# Nanobody mutations against a Sel1 repeat family protein

A phenylalanine in a loop is the most distinctive residue of this site on the target, a Sel1 repeat family protein from Gammaproteobacteria. The rest of the site is mostly helical and mixes charged and nonpolar side chains. All structures and binding effects described here come from computation, not from experiment.

Target sequence: MSIKTVSKFAALTLLFSSQAMIGTNAIAAPSEAVISQYNLAAEGDEDKVEVVYEQLNQQIKSKGVDALSMVYLGSTQTLMGRDAFMPWNKMKYTEQGLVMISKGLSLLGTDSIDHQEYRQGLPESILAKAIAASTFTSLPDMFNHFERGYDIYLELLADESFSTQSYDATSWIYIYAIKASLRAGDVNQANQWLSEMQAENAQHPMTLQAEALINRAG

Starting nanobody: EVQLVESGGGLVQPGGSLRLSCAASGFTLSKSPISWVRQAPGKGLEWIGRIRKSGSLKYNPSLKSLVTISRDNSKNTLYLQMNSLRAEDTATYYCARRAKKGSIHGWDSTYYWGQGTTVTVSS

Modelled complex:
Amino acid sequence: MSIKTVSKFAALTLLFSSQAMIGTNAIAAPSEAVISQYNLAAEGDEDKVEVVYEQLNQQIKSKGVDALSMVYLGSTQTLMGRDAFMPWNKMKYTEQGLVMISKGLSLLGTDSIDHQEYRQGLPESILAKAIAASTFTSLPDMFNHFERGYDIYLELLADESFSTQSYDATSWIYIYAIKASLRAGDVNQANQWLSEMQAENAQHPMTLQAEALINRAG
Amino acid sequence: EVQLVESGGGLVQPGGSLRLSCAASGFTLSKSPISWVRQAPGKGLEWIGRIRKSGSLKYNPSLKSLVTISRDNSKNTLYLQMNSLRAEDTATYYCARRAKKGSIHGWDSTYYWGQGTTVTVSS
Repeated sequence: MSIKTVSKFAALTLLFSSQAMIGTNAIAAPSEAVISQYNLAAEGDEDKVEVVYEQLNQQIKSKGVDALSMVYLGSTQTLMGRDAFMPWNKMKYTEQGLVMISKGLSLLGTDSIDHQEYRQGLPESILAKAIAASTFTSLPDMFNHFERGYDIYLELLADESFSTQSYDATSWIYIYAIKASLRAGDVNQANQWLSEMQAENAQHPMTLQAEALINRAG
Repeated sequence: EVQLVESGGGLVQPGGSLRLSCAASGFTLSKSPISWVRQAPGKGLEWIGRIRKSGSLKYNPSLKSLVTISRDNSKNTLYLQMNSLRAEDTATYYCARRAKKGSIHGWDSTYYWGQGTTVTVSS
């Protein structure tokens, strides 16, 4: 696997097969299978965007809302905006998605991460914040959400609960947080996050990718 | 190196039919989502429809009964069949390829365009 394949990883590199529970088990969060399809959609597979949108809506209708499902649904709606041709459809879908992400974030509870289900190797609250931040910081400036997404990264990566997670599961979050810091012109923050990655594992492919990313930005 | 060349436009009578072509070079047409769009004189852009890598089609609902998009991968060419043409279908017709960078969300609003082909529907 090449370093570039790892760098396209983002939310994709933790592909787990899981079956959606059918019946009374009340597992509301999106299945690993749905998340895998989302990761393909986010990488630009437009055919997967509509598939994921329908799957998340159907899950919410049958099992009710939860924070992680709403964040993924809202992010998927921003991908519909990415793929729309006409500016008014880009606006409509993206604004709908941003409202949905905001509602999902407002549903995040105060429960300890020790009591949360894991998706993609992360507690659901951490994953929800990471997906929201990656979405907010990937949007064009006209949507005025970059600062909000960057603030989420600043808070998330400083939280003690984040530092206790497996580096294999968090390394992609560092990559996108660093990309956001460079877009913000915050070179000091980029270097600080790189230092944290190096302390975890200086030879990890994602750590080497972060080094290259910062070096290219100059 | 990347080029899109539209052809097949011209003068046509109301009620007539026309097939437009979009020849692609410098990339494989079947690996990119491609749209047809048009611009009537003095008007803004109007999206007609698109074909995805999978072959999946989507149309502007207001034009769906008038147009058919198809693709010939052996000729690296996209087609737009138009039927029952009306004066309001007078426009310059373009195929547009979405620009794509290595971004996770691919938020690039830039499209690579052909030069367009002009369709005039007139008695």

Numbering runs sequentially along each chain, without an antibody scheme. Initially, the nanobody's framework meets target F85, CDR2 faces the acidic target residues E46, D47 and E50, and CDR3 lies across the helices. Each round mutates the incumbent, the best design so far.

## Round 1: I to W at position 104

With I to W at position 104 in CDR3, predicted binding is improved. Tryptophan keeps isoleucine's contacts with target A42 and Y176 and also reaches N39, so the larger ring probably covers this surface better. The mutation is kept.

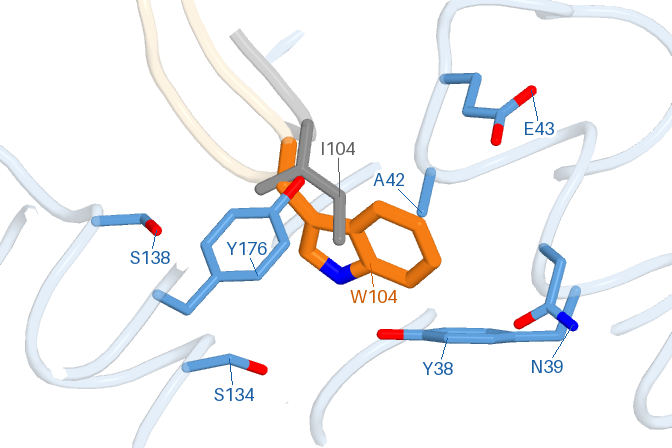
I to W at position 104 near target N39, A42 and Y176, with the old side chain gray, the new one orange and target residues blue. In every panel, a dashed line is a polar contact in that particular model; only those that persist from model to model count as bonds in the text.

## Round 2: R to S at position 52

Changing R to S at position 52 in CDR2 leaves predicted binding essentially unchanged. Arginine's salt bridges to target D47 and E50 give way to a hydrogen bond with D47, and binder K58 loses its bridge to target E50. A charge at 52 appears dispensable, and the incumbent stays.

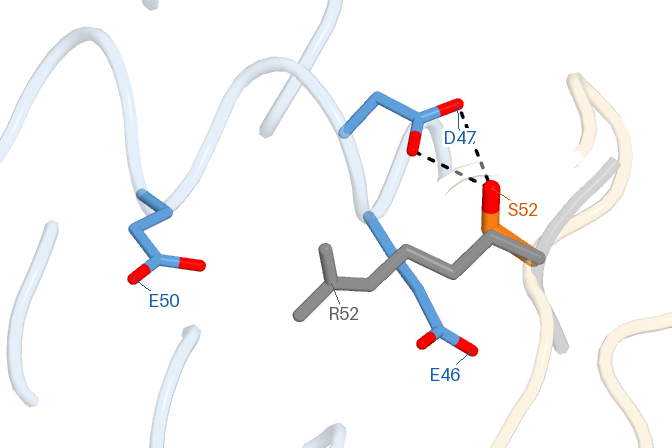
R to S at position 52, with target E46, D47 and E50.

## Round 3: P to V at position 33, K to R at 100, G to N at 106

Combining P to V at position 33 in CDR1 with K to R at 100 and G to N at 106 in CDR3 is predicted to diminish binding. The mutated residues' contacts hardly change. Elsewhere some contacts appear, but hydrogen bonds from binder R98 to the target R82 backbone and from binder H105 to target Y38 disappear, which may contribute. The set is dropped.

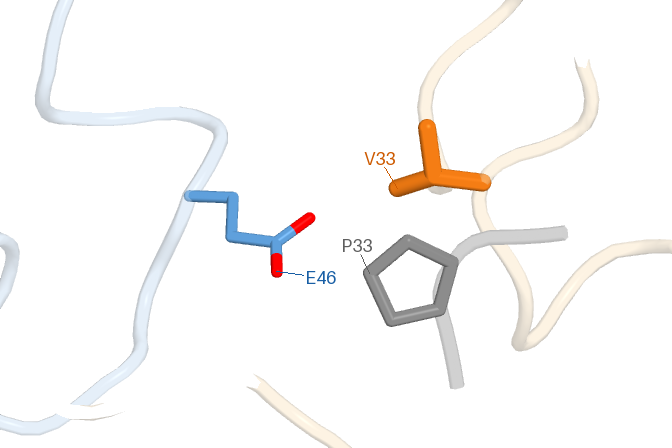
P to V at position 33, beside target E46.

## Round 4: P to V at position 33

Alone, P to V at position 33 has a negative predicted effect. Both side chains rest against target E46, so the contacts do not explain the result. The incumbent keeps proline.

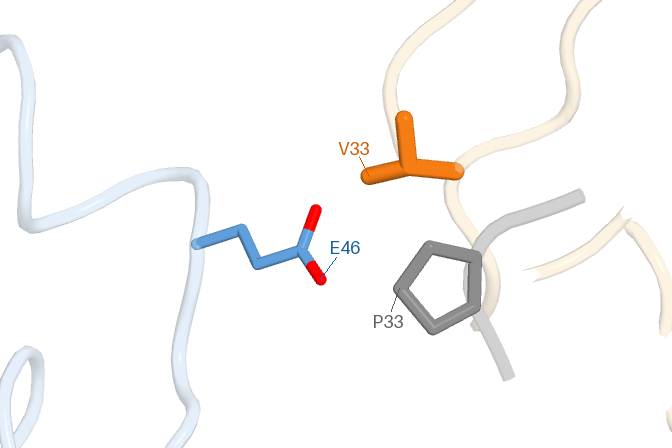
Target E46 and the P to V mutation at position 33.

## Round 5: K to Y at position 58

After K to Y at position 58 in CDR2, predicted binding is sharply reduced. Lysine forms a salt bridge with target E50, which neutral tyrosine cannot do. That may be the cause, but the mutant cannot be placed reliably on the target. Lysine stays.

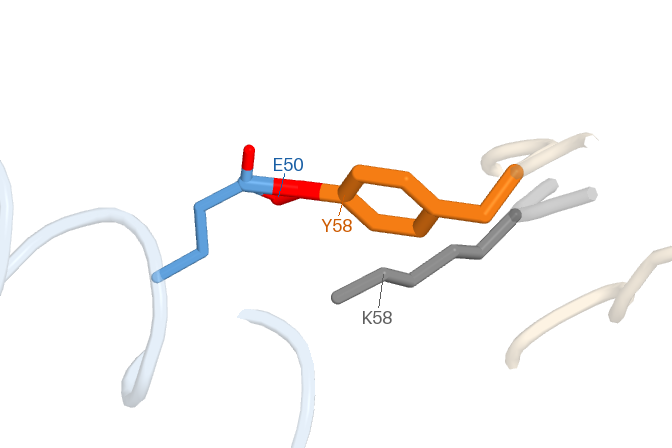
K to Y at position 58, with target E50.

## Round 6: S to R at position 35

With S to R at position 35 in CDR1, the modelled interface deteriorates severely. The small serine sits against target F85, where a long, charged side chain plausibly has no room, although the mutant's placement is too uncertain to confirm this. It is discarded.

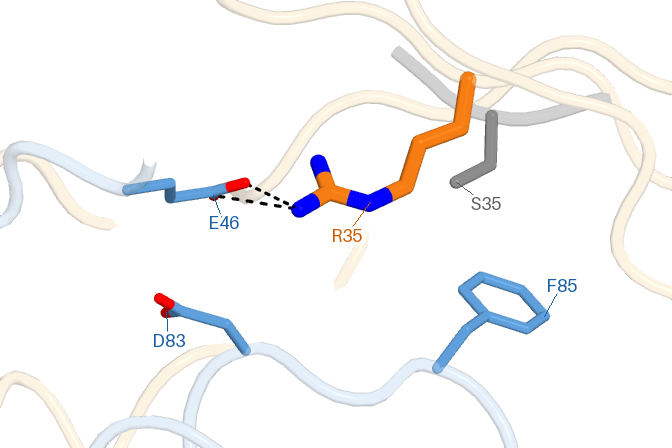
S to R at position 35, with target E46, D83 and F85.

## Round 7: R to S at position 52, G to P at 102, W to F at 104

Together, R to S at position 52, G to P at 102 and W to F at 104 are predicted to boost binding. Serine again hydrogen-bonds to target D47. In CDR3, proline meets target G44 and R82, where glycine has no lasting contact, and may also stiffen the loop. Phenylalanine holds target A42 and Y176 but releases N39. Credit cannot go to any single mutation, and all three are kept.

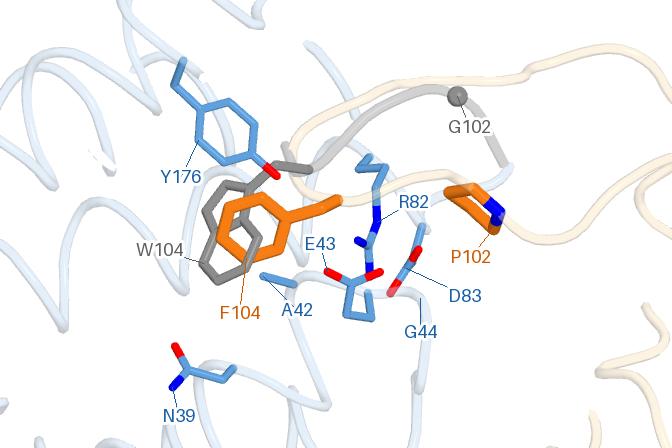
W to F at position 104 and G to P at 102, with target A42, G44, R82 and Y176.

## Round 8: L to T at position 57, K to R at 100, H to L at 105, S to E at 109

For L to T at position 57, K to R at 100, H to L at 105 and S to E at 109, the joint predicted effect is positive. In CDR3, histidine touches target S138, whereas leucine lies against A42, L79 and S134 and makes a backbone hydrogen bond with A42. The glutamate adds a salt bridge to target K90. Positions 57 (CDR2) and 100 make no stable contact, so 105 and 109 are the likelier contributors, though neither is tested alone. All four enter the incumbent.

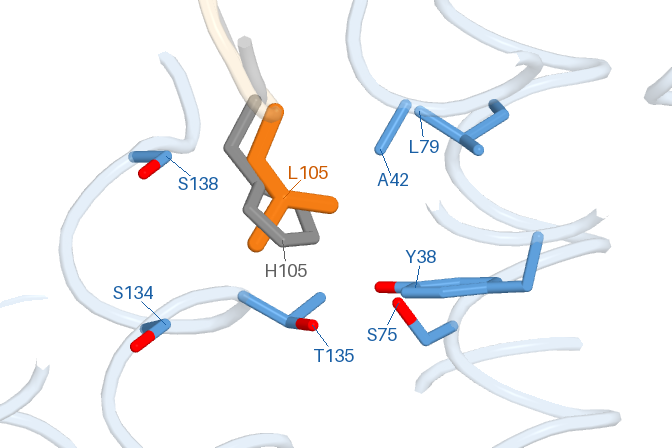
H to L at position 105, among target A42, L79, S134 and S138.

## Round 9: R to G at position 98, F to P at 104

Pairing R to G at position 98 with F to P at 104, both in CDR3, greatly reduces predicted binding. Glycine loses arginine's hydrogen bond to the target R82 backbone. Proline retains target Y176 but gives up Y38, N39, A42 and E43. Lost aromatic coverage and an altered loop backbone could both matter. Neither mutation is kept.

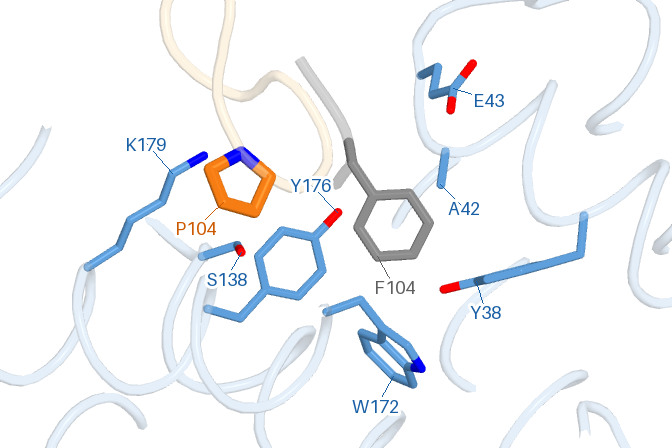
F to P at position 104, with target Y38, A42, E43 and Y176.

## Round 10: S to G at position 103, G to N at 106

With S to G at position 103 and G to N at 106, the modelled interface improves. Serine only grazes target A42 and E43, while glycine bonds backbone to backbone with E43, perhaps because it lets CDR3 approach more closely. Position 106 just brushes target A42 and R82 either way. The pair carries forward.

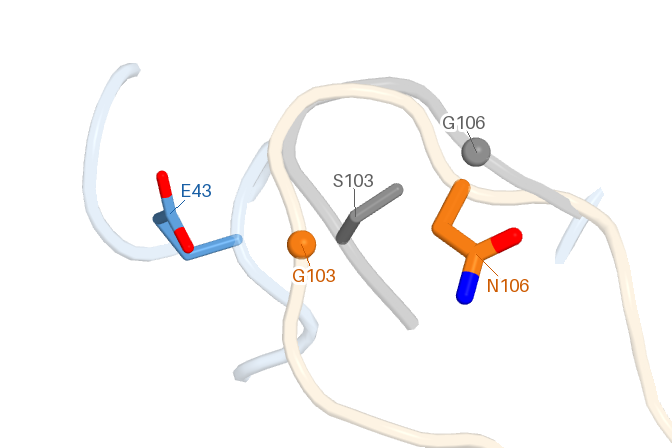
S to G at position 103 and G to N at 106, with target E43.

## Round 11: P to E at position 102

Mutating P to E at position 102 leaves predicted binding about the same. Either residue only skims target E43, suggesting that proline is not essential here. The incumbent stands.

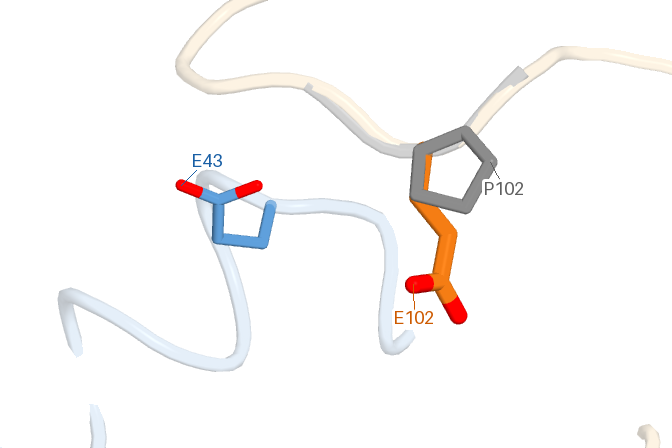
P to E at position 102, near target E43.

## Round 12: S to E at position 56

For S to E at position 56 in CDR2, the predicted effect is roughly neutral. Glutamate makes fuller contact with target D47 than serine does, but their like charges and the loss of binder K58's bridge to target E50 may offset this. Serine remains.

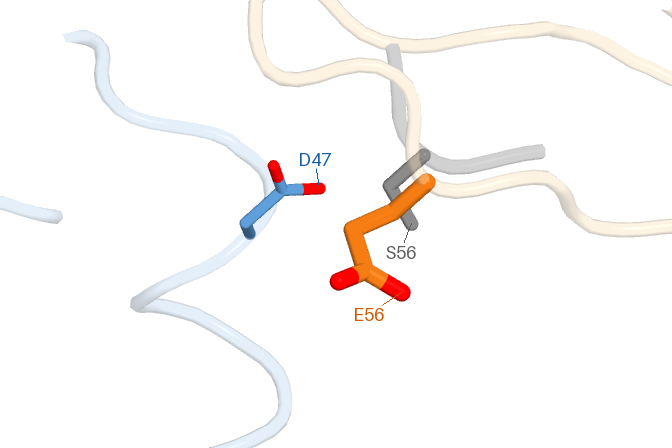
S to E at position 56, beside target D47.

## Round 13: K to R at position 58, F to Y at 104, L to Y at 105, W to S at 107

The combination of K to R at position 58, F to Y at 104, L to Y at 105 and W to S at 107 is predicted to diminish binding drastically. Arginine preserves the bridge to target E50. However, position 104 loses target W172 and Y176, and 105 leaves target A42 and S134 for R82. Serine abandons the broad surface that tryptophan covers, including target T78, L139, P140 and F143. Lost CDR3 packing is the likely cause, though individual effects cannot be separated. The set is rejected.

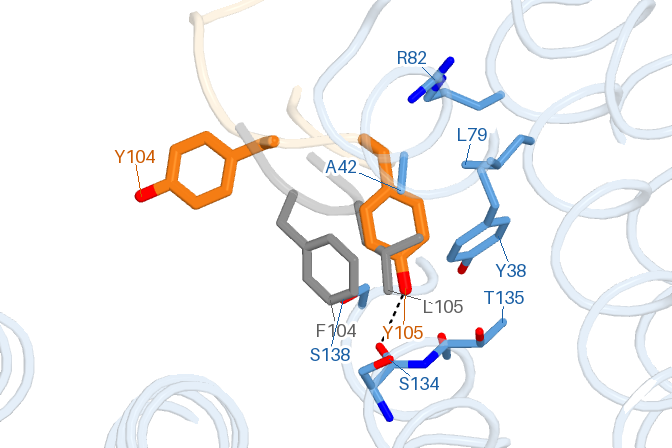
L to Y at position 105 and F to Y at 104, with target A42, R82 and S134.

## Round 14: G to K at position 103

Following G to K at position 103, predicted binding is reduced. The backbone hydrogen bond to target E43 vanishes, and lysine offers only marginal contact with target A42. This supports the idea that a side chain here hinders close approach. Glycine stays.

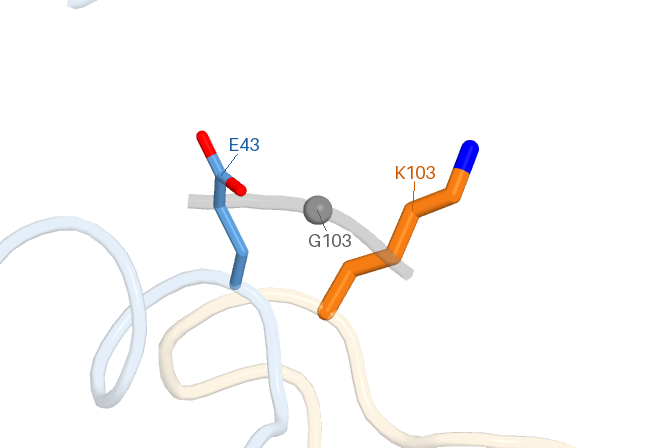
G to K at position 103, with target E43.

## Round 15: R to A at position 98

With R to A at position 98, predicted binding is practically unchanged. A salt bridge to target E46 is traded for nonpolar contact with F85, while binder K53 gains hydrogen bonds to target G44 and E46. These changes may balance out, and the incumbent retains arginine.

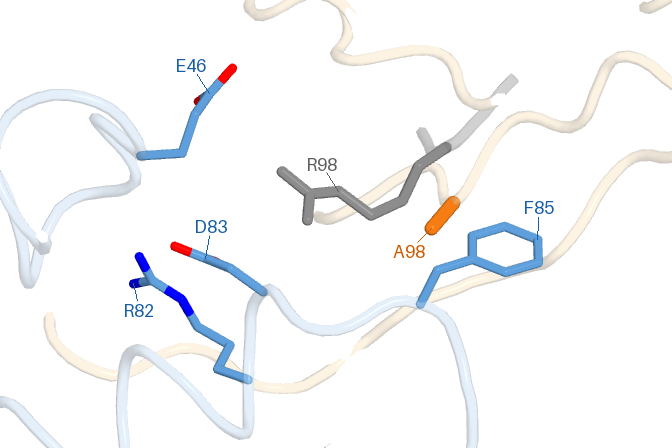
R to A at position 98, with target E46, D83 and F85.

## Round 16: P to V at position 33

On this incumbent, P to V at position 33 has a positive predicted effect. Valine, like proline, leans on target E46, and binder F104 gains a backbone hydrogen bond to target E43. The local contacts do not explain the reversal from round 4, which presumably reflects the mutations adopted since. Valine is kept.

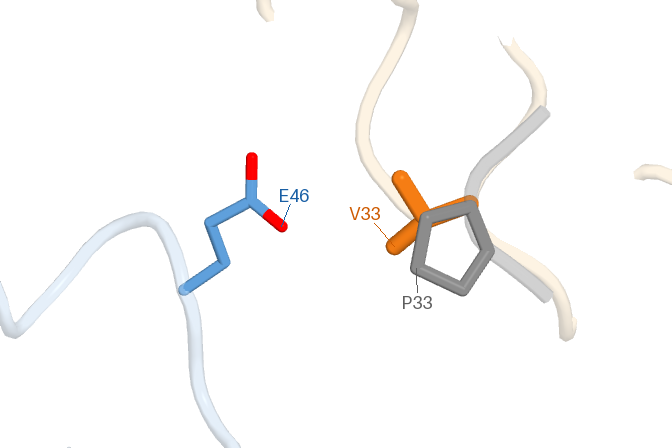
P to V at position 33, next to target E46.

## Round 17: S to R at position 52, R to Q at 100, E to M at 109

With S to R at position 52, R to Q at 100 and E to M at 109, the modelled interface deteriorates greatly. Binder R52 bridges to target D47 and E50, but binder R50 loses its bridges to target E46 and D47. Glutamine and methionine both touch target R82, yet forfeit the salt bridges to target D83 and K90, respectively. Lost charge pairing probably outweighs the gains, and the incumbent stays.

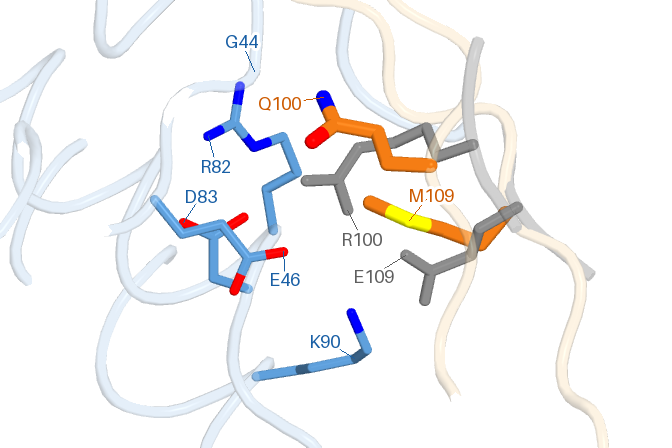
R to Q at position 100 and E to M at 109, with target R82, D83 and K90.

## The resulting design

The best design is that of round 16, with a confidently modelled interface and predicted binding far better than at the start. Its mutated residues are V33, S52, T57, R100, P102, G103, F104, L105, N106 and E109.

Final nanobody: EVQLVESGGGLVQPGGSLRLSCAASGFTLSKSVISWVRQAPGKGLEWIGRISKSGSTKYNPSLKSLVTISRDNSKNTLYLQMNSLRAEDTATYYCARRARKPGFLNWDETYYWGQGTTVTVSS

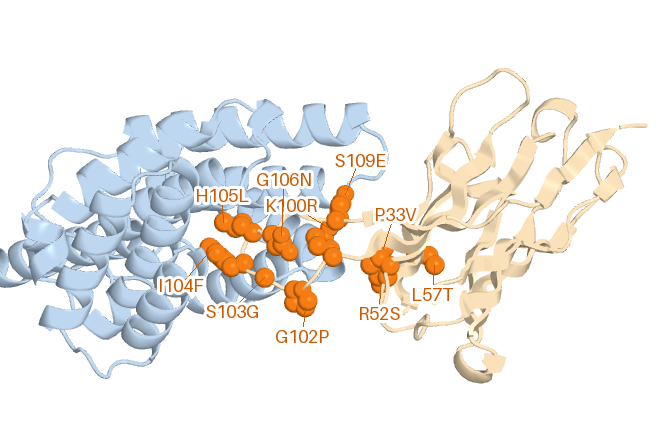
The whole complex, with the target pale blue, the binder pale orange and side chains that differ from the start as orange spheres.

## What this target wants

The predictions favor a CDR3 with nonpolar anchors: phenylalanine or tryptophan at 104 against target A42 and Y176, leucine at 105 by target A42 and S134, and tryptophan at 107 on the patch around target P140 and F143. Glycine suits 103, where the backbone pairs with target E43. Target F85 is enclosed by binder V37, W47, Y111, W113 and a small residue at 35.

Around these anchors, the favored designs match charges: binder R50 with target E46 and D47, binder R100 with target D83, and binder E109 with target K90. Lysine is preferred to tyrosine at 58, although its salt bridge comes and goes. Positions 52, 56, 98 and 102 tolerate the single mutations tried, while the choice at 33 depends on the surrounding design. The predictions argue against a bulky, charged residue at 35, lysine at 103, and combinations that strip away CDR3's packing or neutralize 100 and 109 together.